# Mutating a nanobody against an Rrf2 family regulator

The starting design is a nanobody modelled against an Rrf2 family transcriptional regulator from a Bacteroidota bacterium. All structures and changes in binding here come from prediction, not measurement.

Target sequence: MRLSKTSEYALRVLSFMINSDMQVFSAKYLIETLGVPDKYLRKLMTDLSKNGFIRSMQGRDGGYTFAKNANKIYISQVIEAVEGMDRYKGCIMGFGECSDDNPCSLHENYAPIKDQLINFLSTTAISELKSTNVLKF

Starting nanobody, numbered sequentially rather than by an antibody scheme: QVQLVESGGGLVRPGGSLRLSCAASGSDSIMNLMGWYRQAPGKQRELVARIYDEGDPNYADSVKGRFTISRDNAKNAVYLQMNSLKPEDTAVYYCNALLFLDDISEYWGQGTQVTVSS

Here is the predicted structure of the unmutated complex.
């Protein structure tokens, strides 16, 4: 199971911000430091701002900052903000055909695993991404 | 115009305590984030502690368990209780605040000296 590129970049950017002494981060600084493509950065920051997780500042000295403490932002909320959780709530096969090749059997075996994944994402605050070794490059 | 006014710095022996205070004047709005940074001679400024208007603090690892940040939203003020002070805590301590209105406004105090020495 792998996050979309947008969700992956969102969590990597937020992890970097959580582990930094800086409070306001420019788009240029984040792109250069993390290697996040400009297209993904601007989209994810817009989505996060619309959901009240990030505040943005305009102008030459503009940037992004957390609008609320990271211990109150959960991983599932970030994913919902940037792409939605539908990918993680659906059938393991990810197709519209649910009547073929034993879909009930796969669903019954997968549902407990899916529930554990969703529970993990919904109960883990992004402040848990604070790590001295992994997030410092 | 918003101004941050720090107080409470001084000279203290190792193991002693100090309490820093900072009040934001000139604002009708409560600061969304307030905190303390410090800068020792020849070093870069570093975060010590910060606290959101809802009372959720963050601390630098070097001060956890020794320093406690708090705020009084009615006074638009932030406080840093510094216990078990060590010589490496010697620095100029700067008050910092963010205000979220139409944009992000960031304010800095002029700094207060803390010296931990025999």
């Amino acid at each position: 199971m792998r996050l979309s590129k947008t969700s992956e970049y969102a969590l990597r950017v937020l992890s970097f911000m959580i582990n930094s002494d800086m409070q306001v981060f420019s788009a240029k600084y984040l792109i250069e430091t993390l290697g996040v493509p400009d297209k993904y950065l601007r989209k994810l920051m817009t989505d996060l701002s619309k959901n009240g997780f990030i505040r943005s500042m305009q102008g030459r000295d503009g940037g992004y900052t957390f609008a609320k403490n990271a211990n109150k932002i959960y991983i599932s909320q970030v994913i919902e903000a940037v792409e939605g959780m539908d990918r993680y709530k659906g059938c393991i096969m990810g197709f519209g055909e649910c009547s073929d090749d034993n879909p009930c059997s796969l669903h019954e075996n997968y549902a407990p695993i899916k529930d554990q994944l969703i529970n993990f994402l919904s109960t883990t605050a992004i402040s848990e991404l604070k790590s001295t070794n992994v997030l410092k490059f | 115009q918003v101004q941050l006014v720090e107080s409470g710095g001084g000279l203290v022996r190792p193991g002693g305590s100090l309490r820093l205070s900072c009040a934001a004047s000139g604002s009708d709005s409560i600061m969304n984030l307030m905190g303390w940074y410090r800068q020792a001679p020849g070093k870069q400024r570093e975060l010590v502690a910060r606290i959101y208007d809802e009372g959720d603090p963050n601390y630098a690892d070097s001060v956890k368990g020794r320093f406690t940040i708090s705020r009084d939203n009615a006074k638009n003020a932030v406080y840093l209780q510094m216990n078990s002070l060590k010589p490496e805590d010697t620095a100029v301590y700067y008050c910092n605040a963010l205000l979220f209105l139409d944009d992000i406004s960031e304010y800095w105090g002029q700094g207060t000296q803390v010296t931990v020495s025999s």

Nanobody Y37, R50 and N96 hydrogen-bond to Q23 in a target loop. In CDR2, Y52 and D56 meet the target's K68, N69 and K72. In CDR3, F100 and I104 cover a patch around the target's strand residues R55, M57 and T65. All mutations are in the nanobody.

## Y52->W, D56->S

Q: What do a larger ring and a smaller, neutral side chain do in CDR2?

A: Predicted affinity increases, making this candidate the running best. W52 keeps tyrosine's contacts with target K68 and N69 and extends to F66 and A67. Nanobody S56 hydrogen-bonds to N69 but lacks aspartate's salt bridge to target K72, against which nanobody E54 now rests. The broader ring may outweigh that loss.

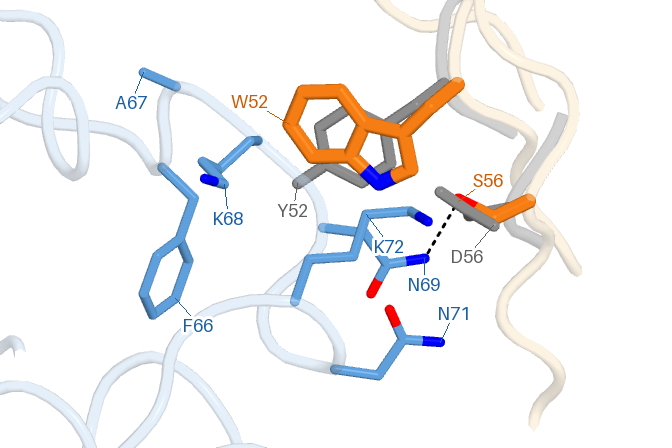
Y52->W and D56->S near target F66 to N69 and K72, with old side chains gray, new ones orange and target residues blue. Each close-up shows one of several predicted models, with close polar atoms joined by dashes; some don't hold up in repeat predictions, and the text doesn't count them.

## L33->G, E54->D, I104->T

Q: How does trimming all three CDRs turn out?

A: Predicted affinity is far lower, with no reliable placement. In the running best, L33 grazes target Q23, E54 meets K72, and I104 covers R55 to M57 and T65. Losing nonpolar surface may hurt, but the mutations share the blame.

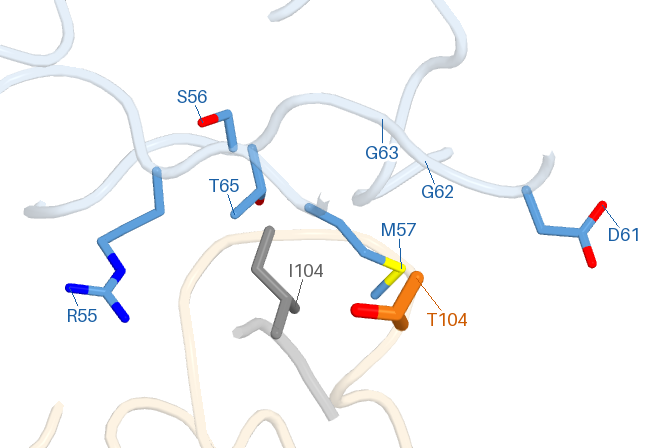
I104->T overlaid on the earlier pose, near target R55, M57 and T65.

## R50->G, P57->L, L98->F

Q: What follows from removing an arginine and enlarging two other residues?

A: The combination is predicted to be very damaging, and the pose becomes uncertain. Glycine cannot supply R50's hydrogen bond to target Q23, and phenylalanine may crowd the spot where L98 touches that glutamine. Nanobody P57 only brushes target N69 beforehand.

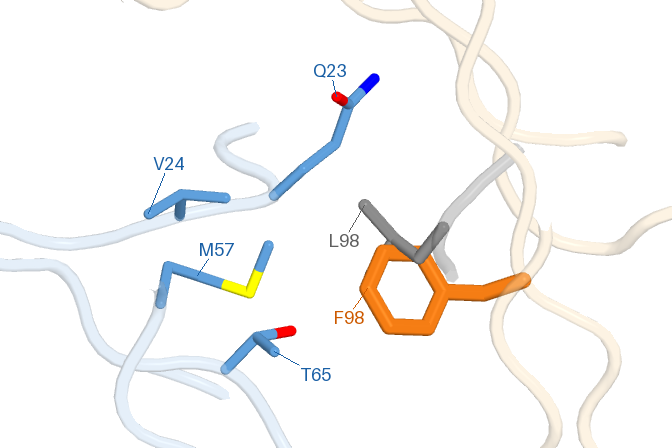
L98->F beside target Q23, V24, M57 and T65.

## L33->K, D102->E

Q: How do longer, charged side chains fare at the interface's edge?

A: Predicted affinity decreases sharply, and no dependable pose emerges. L33 and D102 only skim target Q23 and R55 respectively, so their contacts do not explain the drop.

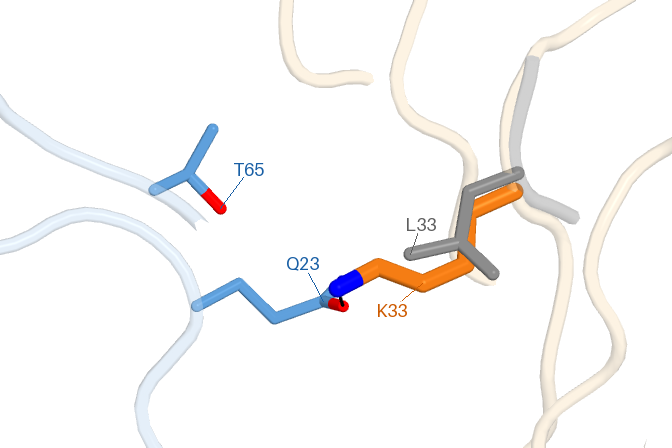
L33->K near target Q23 and T65.

## L101->G, I104->V

Q: What happens when two CDR3 residues shrink?

A: The pair is predicted to be advantageous and joins the running best. G101 keeps the hydrogen bond to target R55, which needs only backbone. V104 still lies against R55 and M57 but leaves target S56 and T65, and nanobody F100 also leaves T65. Contacts do not explain the gain, though glycine might relax the loop.

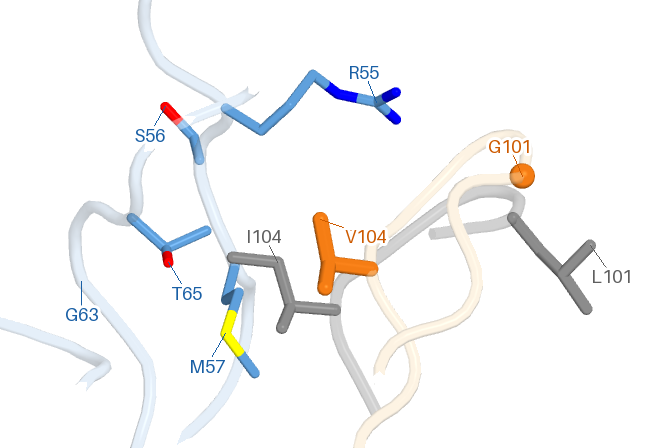
L101->G and I104->V near target R55, M57 and T65.

## L33->K, N96->L, F100->L

Q: What comes of one new lysine and two new leucines?

A: Predicted affinity is lower. K33 gains a hydrogen bond to target Q23, while nonpolar L96 loses asparagine's. L100 retains target A67 but not R55. Elsewhere, nanobody N58 releases target N69 and L98 leaves Q23. New bonds to target D21 and R55 apparently do not compensate.

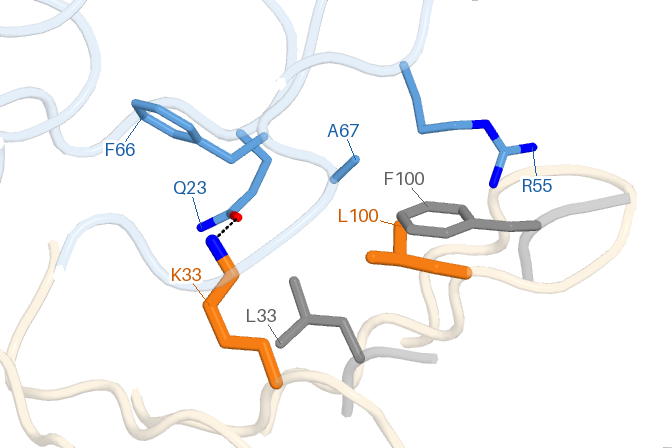
F100->L and L33->K with target Q23, R55, F66 and A67.

## L33->D, F100->Y, E106->D

Q: How does the interface take an added acid, an added hydroxyl and a shortened acid?

A: Predicted affinity falls steeply, leaving the placement unresolved. D33 introduces charge near target Q23, Y100 adds polarity to a ring resting on R55 and A67, and D106 may fall short of glutamate's hydrogen bond to Q23. Any could contribute.

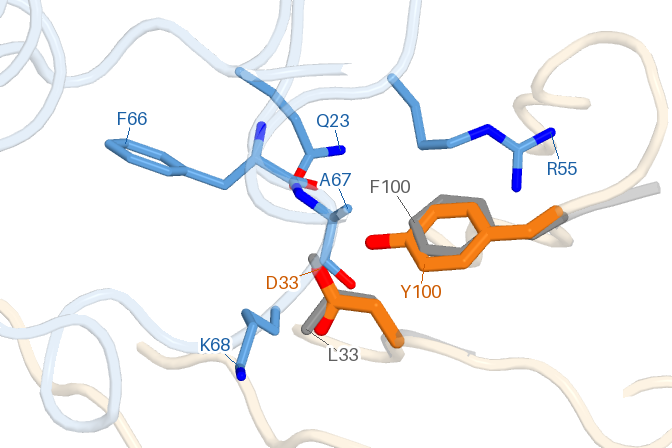
F100->Y and L33->D overlaid on the earlier pose, near target Q23, R55 and A67.

## M31->F, E54->D

Q: What about an aromatic in CDR1 with a shorter acid in CDR2?

A: Predicted affinity is much lower. Neither residue at position 31 holds a lasting target contact. D54 forms a salt bridge with target K72, where E54 simply packs. That looks favorable, so the contacts leave the loss unexplained.

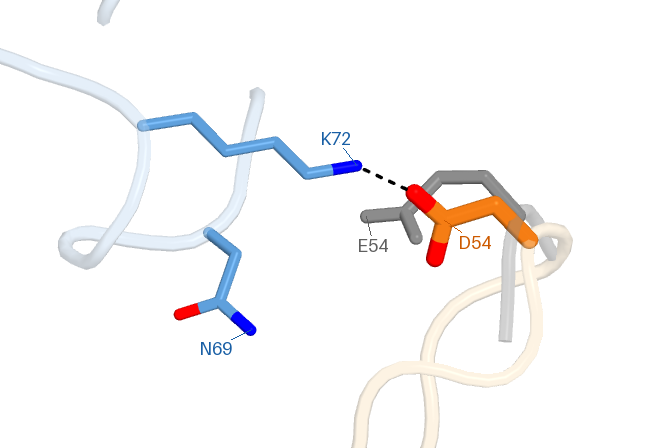
E54->D beside target N69 and K72.

## L33->T, L99->N, S105->G

Q: What is the effect of swapping two leucines for polar residues and a serine for glycine?

A: Predicted affinity increases, and all three mutations carry forward. T33 turns leucine's glancing contact with target Q23 into a hydrogen bond, plausibly because its short hydroxyl side chain suits that amide. N99 and G105 newly brush target M57. Nanobody Y37 shifts its hydrogen bond from Q23 to target D21, which L47's backbone also engages, while G101 releases R55.

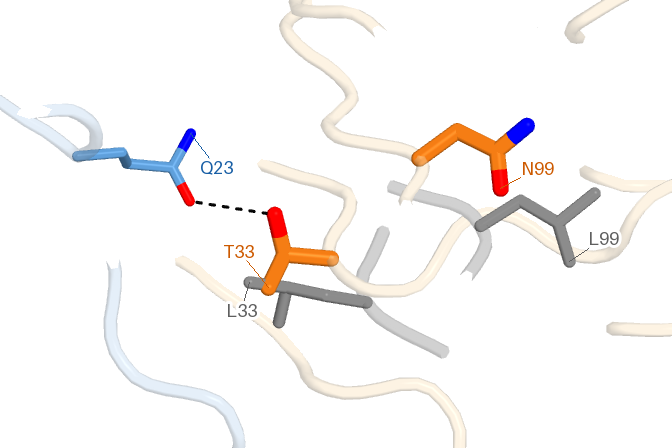
L33->T and L99->N with target Q23.

## N58->S, L98->K

Q: How does a lysine at 98 fare alongside a serine at 58?

A: These mutations are predicted to be severely damaging, with no trustworthy pose. L98 nestles among target Q23, M57 and T65, where burying a charge is probably costly. Serine may also be too short for N58's hydrogen bond to target N69.

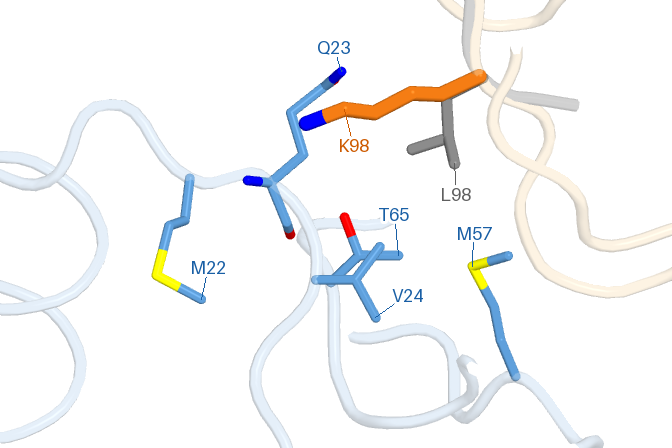
L98->K overlaid on the earlier pose, near target Q23, M57 and T65.

## D28->S, M31->F, G101->N

Q: What do mutations at positions without stable target contacts bring?

A: Predicted affinity is higher, giving a new running best. S28 and F31 remain out of steady contact and N101 only grazes target R55, so the cause is unclear. Since M31->F is acceptable here, E54->D becomes the likelier culprit in their earlier pairing.

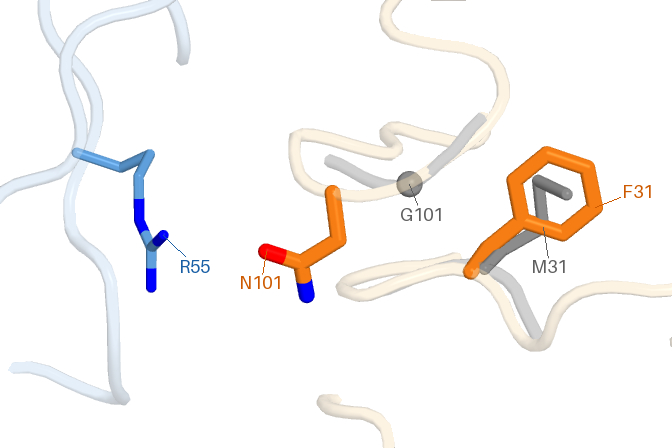
G101->N and M31->F with target R55.

## R50->I, L98->F, G105->S

Q: What if 50 turns hydrophobic, 98 aromatic and 105 back to serine?

A: Predicted affinity decreases greatly, and the docking is uncertain. Isoleucine cannot reproduce R50's hydrogen bond to target Q23, and F98 may fit poorly against Q23, M57 and T65. G105 has only a faint contact with M57 to lose.

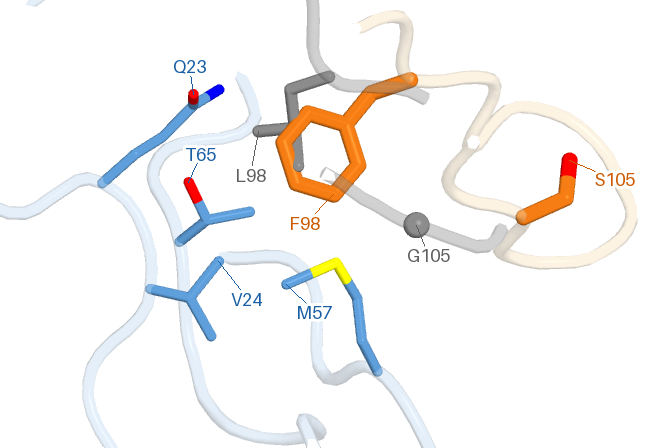
L98->F and G105->S near target Q23, M57 and T65.

## R50->K, F100->R

Q: Can lysine stand in for arginine, and arginine for phenylalanine?

A: The exchange is predicted to be damaging. K50 keeps the charge but loses the hydrogen bond to target Q23, suggesting that arginine's reach and geometry matter. R100 bonds to target R55 through its backbone but gives up the ring's packing on R55, M57, T65 and A67. Nanobody V104 also leaves M57.

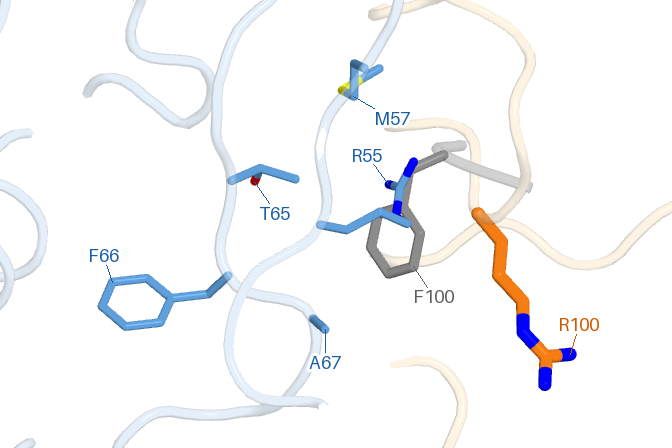
F100->R near target R55, M57, T65 and A67.

## R50->V, L98->M, F100->H

Q: How do valine, methionine and histidine serve at these central positions?

A: Predicted affinity is far lower, without a credible pose. Valine cannot hydrogen-bond to target Q23 as R50 does. Flexible methionine and polar histidine may cover target M57 and T65 less well than L98 and F100.

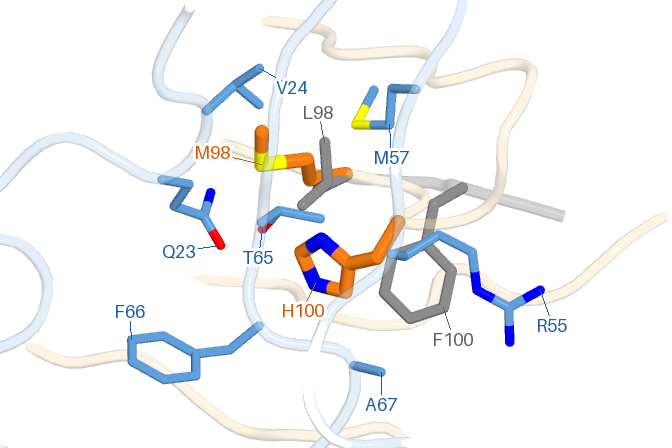
F100->H and L98->M overlaid on the earlier pose, near target Q23, R55, M57 and T65.

## T33->V, S56->T, N101->I

Q: What do three beta-branched replacements do?

A: Predicted affinity drops substantially. V33 matches threonine's shape but lacks the hydroxyl that bonds to target Q23. Nanobody T56 and N58 lose their hydrogen bonds to target N69, although E54 gains one. I101 drifts from target R55, and packing of W52 and L98 thins. The lost polar contacts probably contribute.

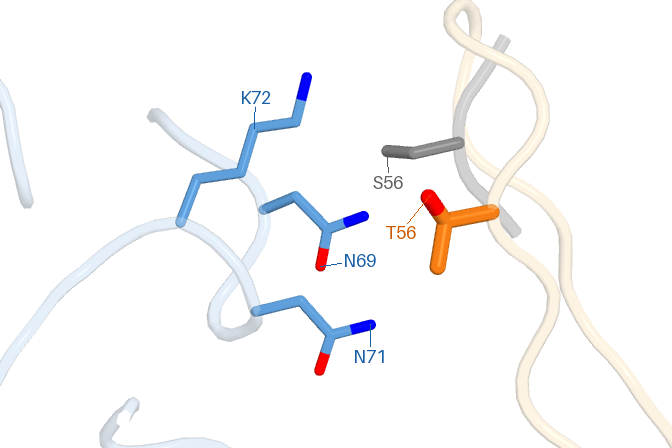
S56->T near target N69, N71 and K72.

## What this target wants

The overall best is the candidate that adds D28->S, M31->F and G101->N to the earlier retained mutations. Its modelled interface is confident, and its predicted affinity is far higher than the starting design's.

Final sequence: QVQLVESGGGLVRPGGSLRLSCAASGSSSIFNTMGWYRQAPGKQRELVARIWDEGSPNYADSVKGRFTISRDNAKNAVYLQMNSLKPEDTAVYYCNALNFNDDVGEYWGQGTQVTVSS

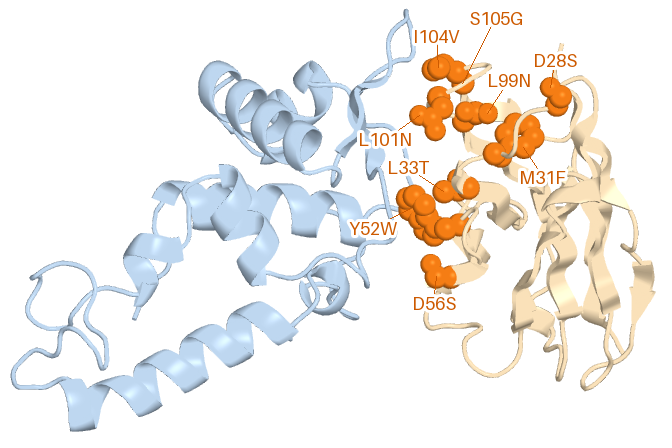
The final complex, with the target pale blue, the nanobody pale orange and side chains differing from the start as orange spheres.

The predictions favor surrounding target Q23 with hydrogen-bonding partners: nanobody T33, R50, N96 and E106. Nearby, Y37 and L47 hold target D21.

For the target's strand surface around M57 and T65, they favor hydrophobic side chains: leucine at 98, phenylalanine at 100 and, against M57, valine at 104. Along target F66 to K72, they favor a broad ring at 52, polar serine at 56 and asparagine at 58 for N69, and glutamate at 54 for a salt bridge to K72.

They argue against replacing R50, L98 or F100, shortening E54, or putting charge at 33. Because mutations always come in groups here, these preferences are inferences rather than isolated effects.